Changing a minibinder against cofilin

The target is cofilin from Basidiomycota.

Target sequence: MYRLDRKSKYIIYAISDDSKEIVVEKVSEAQSYDDFLEDLPSGSCRYAVYDFEYCAEETEGKRNKLCFFTWSPDDAKIKNKMVYAASKRALREALVGIALEIQGTDASEVAYQTVLEKALKR

Starting binder sequence: SEERILRVIREYADELRRVIREYDEEGEEELYARIIVVDEDGEPEDELFVHVKGDRISFYLFPIDDDDDFESVTFTREELLELINQ

Predicted structure:
């Protein structure tokens, strides 16, 4: 199961301890972007899919873009970073409807405003 | 300088050619791959990570149960192909 369904807002994926498979670590209905950021740990990599909601400037209407995150924090061990980098394609190819891809190594790269700017430019 | 990593690179030449071909076909700026290195009995012994970016190909060889202790080497594409295409 590699896609959002029903009312979930985001999914956090991790690679198993034996590095053999990508597993769903968490499925969340939490609507706050800050709740999502709290689920991206220090010292350890993750992938995520987030249904990013934002307002188009001209209409007040809400828009959504499905975002794929590769979280690779600077303080993660080098092997952990390399395992996630090498496994990314397998997960990405299984996901449908991704409109934005975000690579994050620190809080600024995954900050709400950073993602919003990318969503508006496309 | 690491004899073991060079031996592994030669042993897995077919897989490495496949990785290079994939990089060339996808057109991405960089590609990472992971190859499981097995011992005589077919049991996982090491993990070989390959990072391809342009003309630079870097290798990182980790013992299967160790996240911190690794050997590494970097080649140009020409140097690598010379090594594995004997």
């Amino acid at each position: 199961m590699y896609r959002l369904d029903r009312k979930s807002k985001y999914i956090i994926y991790a690679i198993s301890d034996d590095s053999k498979e990508i597993v769903v670590e968490k499925v969340s209905e939490a609507q706050s972007y800050d709740d999502f950021l709290e689920d991206l740990p220090s010292g350890s990599c993750r992938y995520a899919v987030y249904d990013f909601e934002y307002c188009a400037e001209e209409t007040e209407g809400k828009r959504n873009k499905l975002c794929f995150f590769t979280w690779s924090p600077d303080d993660a061990k080098i092997k952990n970073k390399m395992v996630y980098a090498a496994s990314k394609r397998a997960l990405r190819e299984a996901l449908v409807g991704i409109a934005l891809e975000i690579q994050g190594t620190d809080a600024s790269e995954v900050a709400y405003q950073t993602v919003l700017e990318k969503a508006l430019k496309r | 300088s690491e004899e073991r990593i060079l031996r592994v690179i030669r042993e897995y030449a077919d897989e490495l050619r496949r990785v290079i071909r994939e990089y060339d076909e996808e057109g991405e700026e960089e590609l990472y791959a992971r190859i499981i290195v097995v011992d005589e009995d077919g049991e996982p012994e090491d993990e070989l990570f390959v990072h391809v970016k342009g003309d630079r190909i870097s290798f990182y060889l980790f013992p299967i149960d160790d996240d911190d202790d690794f050997e590494s080497v970097t080649f140009t594409r020409e140097e690598l192909l010379e090594l594995i295409n004997q």

All structures and changes in binding described here are predictions, not measurements.

Design 1. What does E47V/F70V do to the starting binder? Its E47 forms a salt bridge with target K79, and its F70 packs against target I78.

Result: The pair is computed to be strongly unfavorable, so the start remains the running best. Neither valine keeps a steady contact, and binder F49 loses K79. Valine probably lacks both the charge for the lysine and the reach for the isoleucine.

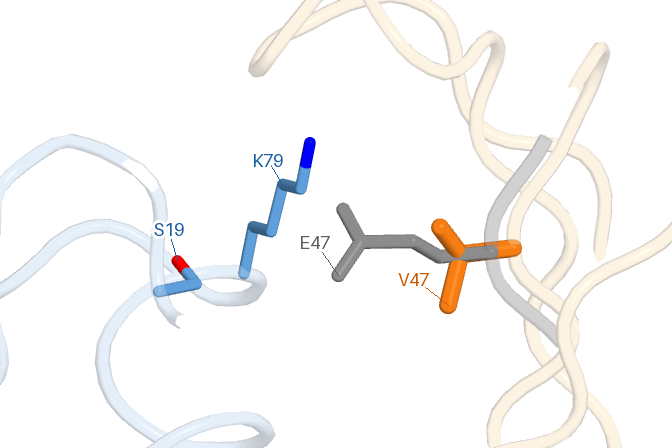
E47V near target S19 and K79, with the old side chain gray, the new one orange and target residues blue. The close-ups each come from a single predicted structure, whose polar contacts are dashed; the discussion ignores those that don't recur across predictions.

Design 2. How does F49S/F62Y fare? Binder strand residue F49 rests on target K79, M82 and V83, and F62 on target I78 and K79.

Result: It is computed to be very unfavorable, and no reliable bound arrangement emerges. Losing one ring and adding a hydroxyl to the other may spoil the nonpolar packing.

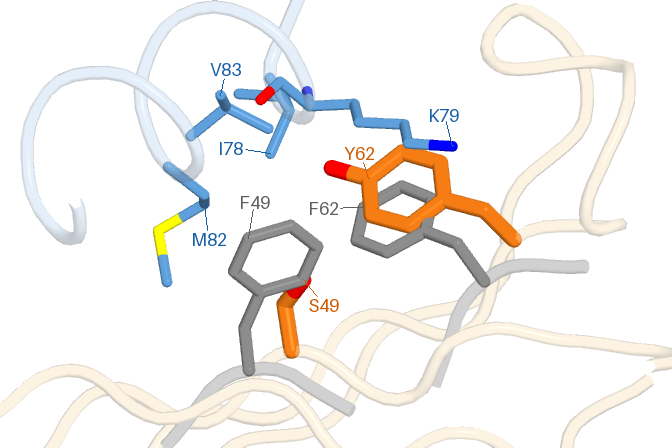
F49S/F62Y with target I78, K79, M82 and V83.

Design 3. What follows from E26N/F70Q? E26, in the binder's first helix, pairs with target R89, while loop residue F70 touches target I78.

Result: The effect is computed to be unfavorable. N26 only grazes R89, as Q70 does I78. These amides seem to supply neither a charge pair nor enough nonpolar surface.

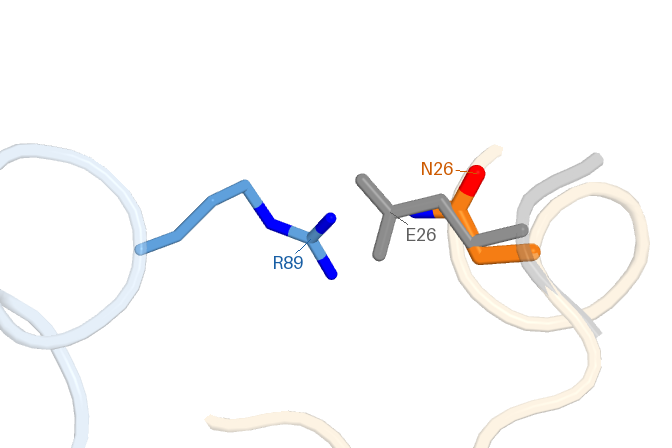
E26N beside target R89.

Design 4. What about E25R/Y60F? Binder E25 has no lasting target contact, and strand residue Y60 lies against target I78 and M82.

Result: This is computed to be about neutral and is not kept. R25 also stays clear of the target, while F60 holds M82 but loses I78. The tyrosine hydroxyl appears dispensable.

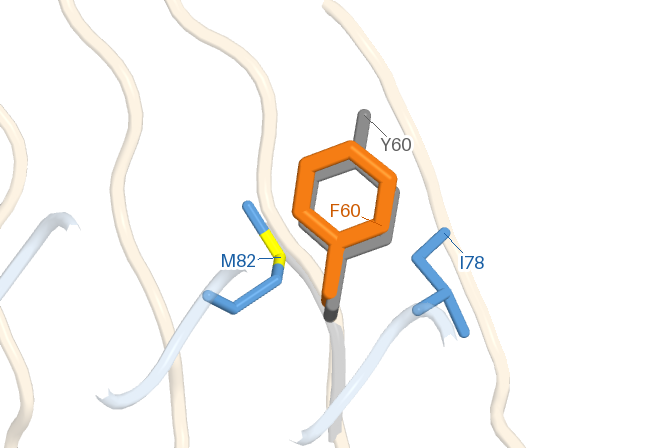
Y60F with target I78 and M82.

Design 5. What happens with E22G/F62D/D66N? Binder helix residue E22 bridges to target R89, F62 covers target I78 and K79, and loop residue D66 skims K79.

Result: The changes are computed to be strongly unfavorable, and the binder cannot be placed reliably. A charge facing nonpolar I78 could be costly, as could a glycine that removes a salt bridge and loosens the helix.

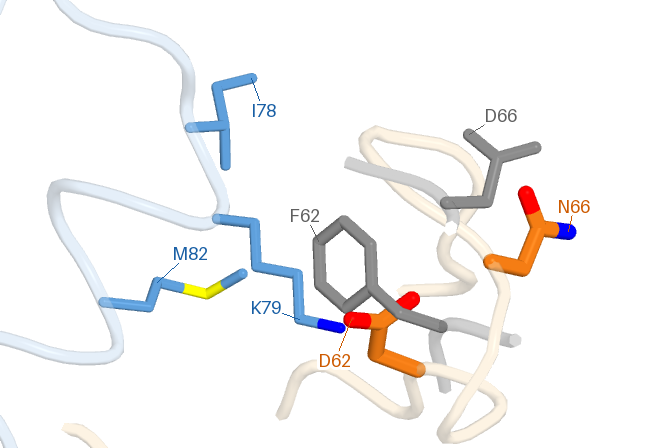
F62D/D66N with target I78, K79 and M82.

Design 6. How does R34A/Y60V compare? R34, on the binder's first strand, touches target S19 and hydrogen-bonds to its backbone. Binder Y60 meets target I78 and M82.

Result: The combination is computed to be unfavorable. A34 merely brushes target A86, and V60 keeps only M82. Binder Y32 also loses M82, E47 its salt bridge and D68 its packing on target K77, suggesting that the smaller side chains unsettle their neighbors.

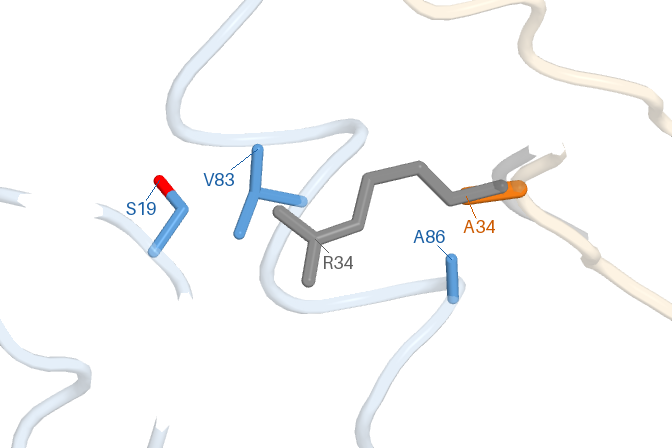
R34A with target S19, V83 and A86.

Design 7. What does R34F/F62M/D66L do? Binder R34 bonds to the target S19 backbone, F62 sits on target I78 and K79, and D66 lightly touches K79.

Result: It is computed to be highly unfavorable, with no dependable model of the complex. Phenylalanine cannot donate arginine's hydrogen bond, and methionine may replace a flat ring poorly.

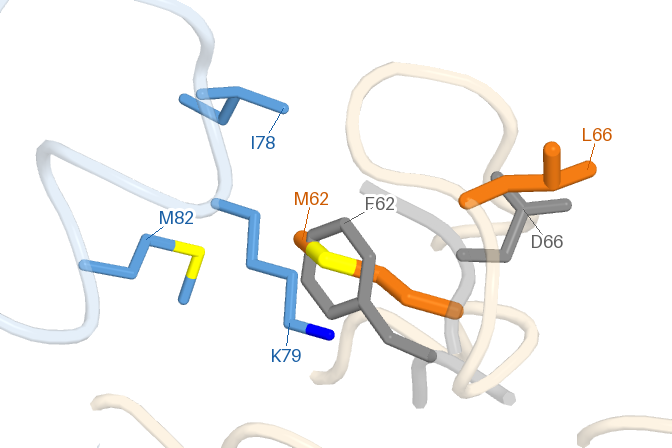
F62M/D66L with target I78, K79 and M82.

Design 8. What comes of Y32F/R34G/E47K? Binder strand residue Y32 lies on target M82, A85 and A86, R34 bonds to target S19, and E47 pairs with target K79.

Result: The set is computed to be very unfavorable, and the binder's placement is uncertain. K47 plausibly repels K79, while glycine gives up the bond to S19 and may weaken the strand.

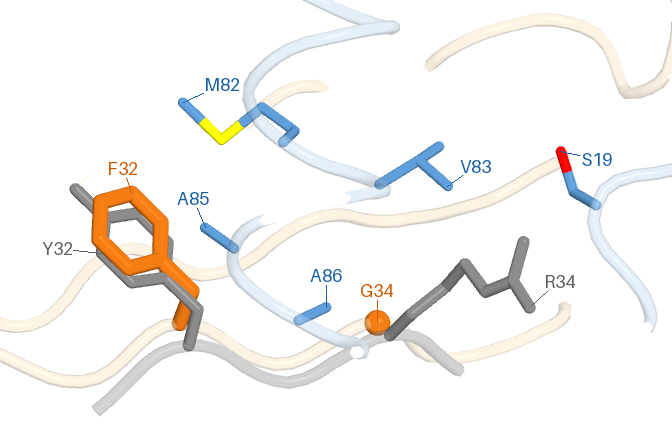
Y32F/R34G with target S19, M82, V83, A85 and A86.

Design 9. How does I5L/E47D/P63M fare? Binder helix residue I5 has no regular target contact. On the binder's strands, E47 bridges to target K79 and P63 skims it.

Result: This is computed to be favorable and becomes the running best. D47 keeps the salt bridge and also packs against K79, though binder D67 stops doing so. L5 and M63 gain no contacts. The shorter acid may fit the lysine more closely, but the other changes could help through the fold.

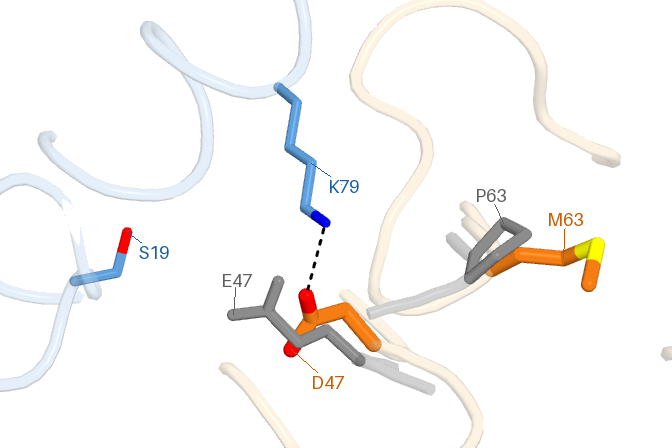
E47D/P63M with target S19 and K79.

Design 10. What does E22D/E26D/R34S do to this running best? Both binder glutamates pair with target R89, E26 also packs against it, and R34 bonds to target S19.

Result: The changes are computed to be unfavorable. D26 keeps its salt bridge without the packing, D22 loses R89, and S34 only grazes target A86. Binder D67 regains K79. The shortened side chains probably lack reach.

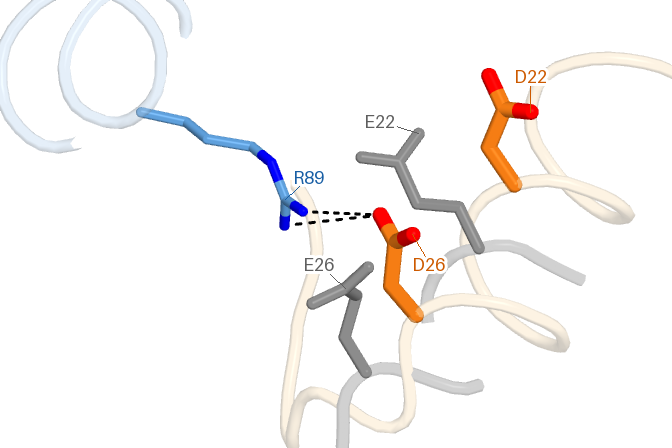
E22D/E26D beside target R89.

Design 11. What about F49L/D68Y? Binder F49 covers target K79, M82 and V83, while loop residue D68 packs and forms a salt bridge with target K77.

Result: A strongly unfavorable effect is computed. L49 keeps the same partners, and Y68 packs on K77 with a hydrogen bond replacing the salt bridge. Binder F70 loses target I78, while R34 gains packing on target S19. The lost charge pair and looser cover of I78 may contribute, though they hardly explain so large a drop.

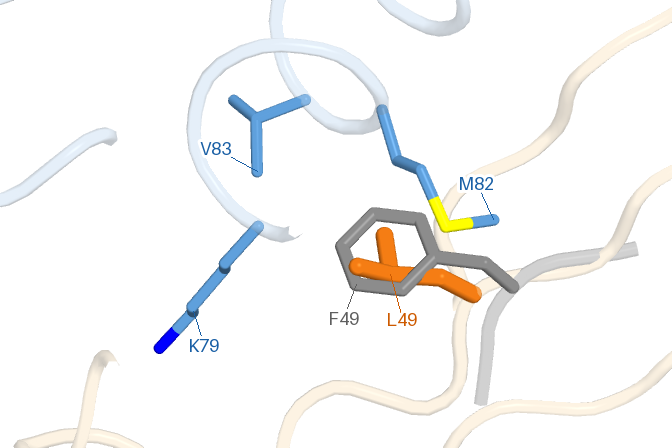
F49L with target K79, M82 and V83.

Design 12. What follows from E22G/Y32E/F62I? Binder E22 pairs with target R89, Y32 now rests on target A85 and A86, and F62 on target I78 and K79.

Result: Together they are computed to be very unfavorable. G22 loses R89, E32 keeps only A85, and I62 only K79. Binder E26 and D47 lose packing too, despite a new backbone bond from D67 to K79. Removing both rings likely leaves nonpolar target surface uncovered.

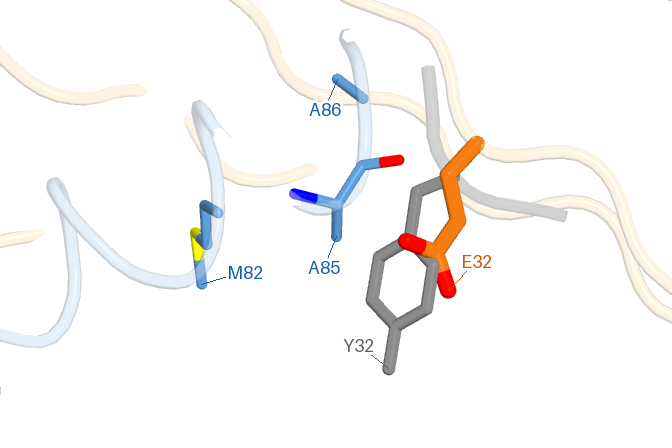
Y32E with target M82, A85 and A86.

Design 13. What happens with A33F/R34M? Binder strand residue A33 brushes target A86, and R34 bonds to the target S19 backbone.

Result: This pair is computed to be strongly unfavorable. Both new residues only skim A86, and binder E26 loses its packing on target R89, although D67 regains K79. Methionine cannot make the bond to S19, and the bulky F33 may disturb the fold.

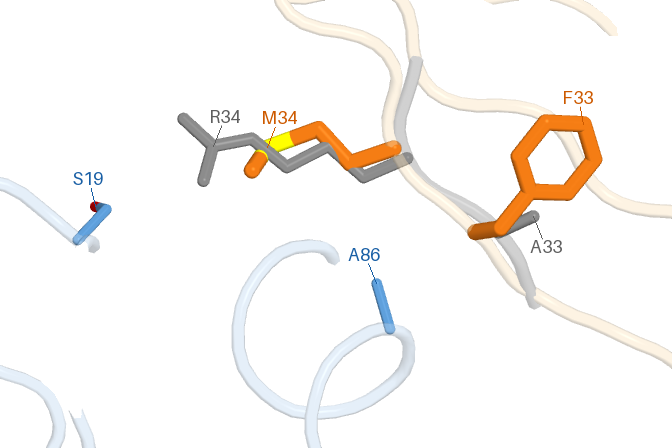
A33F/R34M with target S19 and A86.

Design 14. How does E26L/Y32W compare? Binder E26 packs and pairs with target R89, and Y32 touches target A85 and A86.

Result: The pair is computed to be favorable and is carried forward as the running best. L26 still packs on R89 without a salt bridge, and W32 spans target M82, A85 and A86. Binder D68 loses its packing on target K77. The broader ring probably suits this nonpolar helix face, and leucine can lie along arginine's hydrocarbon stem.

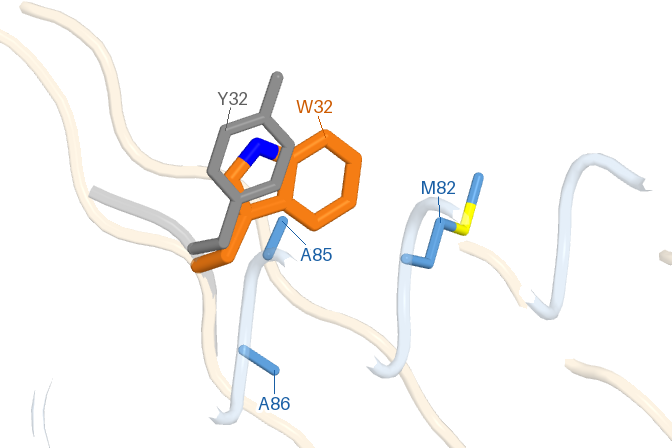
Y32W with target M82, A85 and A86.

Design 15. What does W32Y/V37E/S58T do? Binder W32 covers target M82, A85 and A86, while strand residues V37 and S58 make no steady target contact.

Result: It is computed to be highly unfavorable. Y32 keeps the same partners, and E37 and T58 gain none. Binder I64 and D66 lose backbone hydrogen bonds to target K79, though D67 gains one and F49 reaches A86. Binder R34 comes close to the like-charged K79. The ring's contacts do not explain the loss, which may reflect this rearrangement.

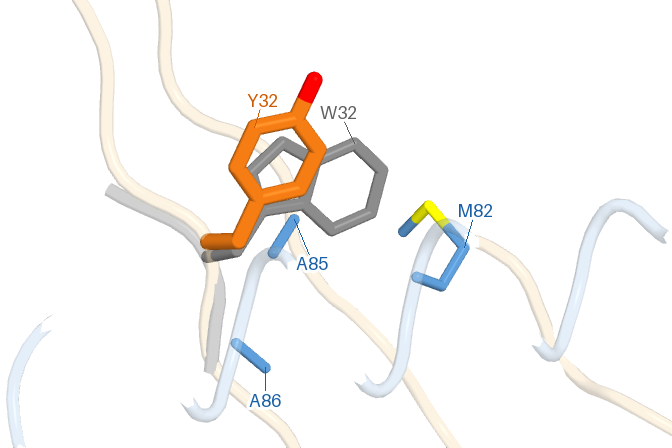
W32Y with target M82, A85 and A86.

Design 16. What comes of R34Y/F49L/D66G? Binder R34 bonds to target S19, F49 meets target K79, M82 and V83, and D66 makes a backbone hydrogen bond with K79.

Result: The outcome is computed to be very unfavorable. Y34 packs on S19 and V83 without the hydrogen bond, and L49, G66 and binder I64 all lose K79. Binder D68 trades its salt bridge for packing on K77 and bonds to the target backbone at I78 and K79. The hold on K79 seems to suffer overall.

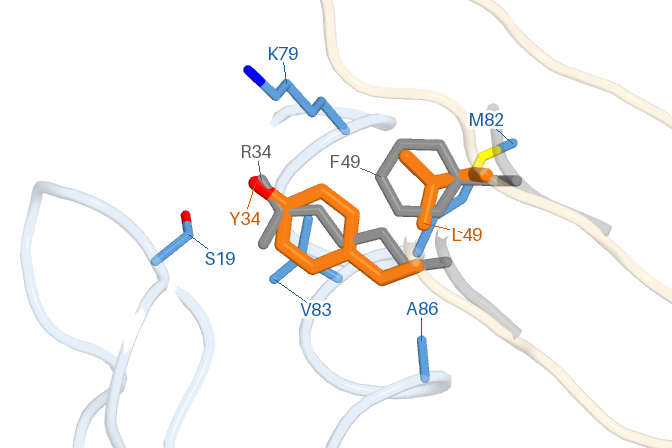
R34Y/F49L with target S19, K79, M82, V83 and A86.

Design 17. What about E22M/F62I/M63S? Binder E22 pairs with target R89, F62 now covers target I78, K79 and M82, and M63 grazes K79.

Result: These changes are computed to be unfavorable. M22 loses R89, I62 keeps only K79, and S63 still just grazes it. Binder D47 loses packing and D68 its salt bridge. Isoleucine seems too compact to span the patch.

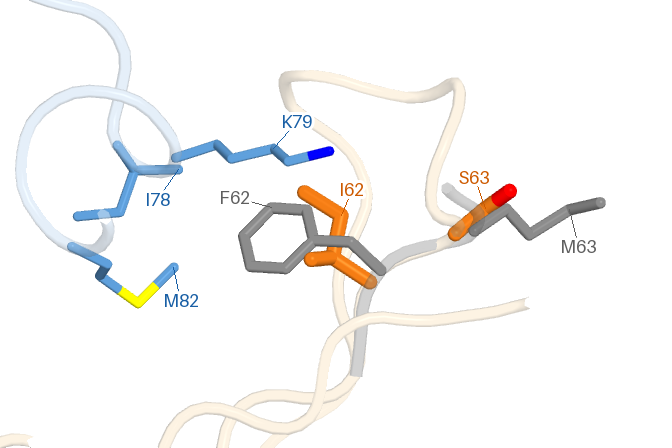
F62I/M63S with target I78, K79 and M82.

Design 18. How does W32Y/D47V/M63P fare? Binder W32 rests on target M82, A85 and A86, D47 packs and pairs with target K79, and M63 skims K79.

Result: An unfavorable effect is computed. Y32 and binder F62 lose M82, and V47 scarcely reaches K79. P63 makes a backbone bond to K79, and binder D67 and D68 gain packing, but these apparently cannot offset the lost salt bridge and thinner cover of M82.

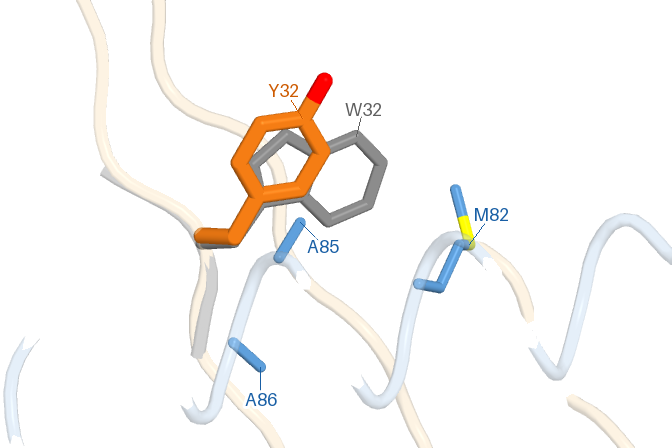
W32Y with target M82, A85 and A86.

The best overall is design 14, which carries I5L/E26L/Y32W/E47D/P63M. It is computed to be much more favorable than the start, and its interface is predicted with confidence.

Final binder sequence: SEERLLRVIREYADELRRVIREYDELGEEELWARIIVVDEDGEPEDDLFVHVKGDRISFYLFMIDDDDDFESVTFTREELLELINQ

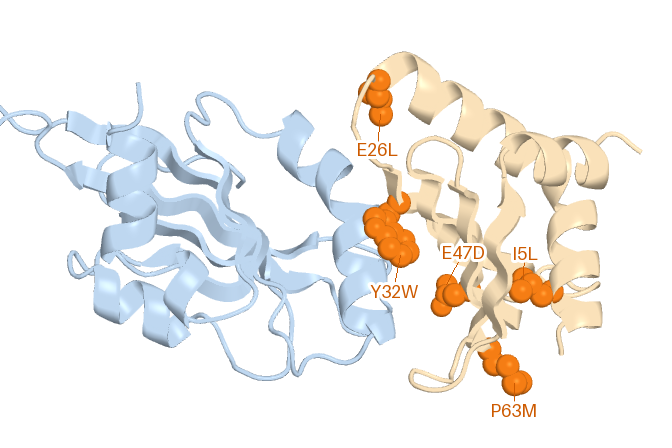
The whole final complex, with the target pale blue, the binder pale orange and side chains that differ from the start as orange spheres.

Since every design combines changes, the preferences at single positions are inferences. The predictions favor aromatic cover for the target's helical patch: binder W32 over M82, A85 and A86, F49 over K79, M82 and V83, F62 over I78, K79 and M82, and F70 on I78. Binder position 60, against M82, appears to accept tyrosine or phenylalanine.

Around that patch, they favor acids facing the target's basic residues: binder D47 at K79, D68 at K77 and E22 at R89, with L26 packing alongside the arginine. They also favor keeping binder R34 for the target S19 backbone, and a loop that lets binder I64 and D66 make backbone bonds to K79. The changes to avoid, as predicted, are smaller or more polar replacements for the rings, loss of the acid at 47 and replacement of R34.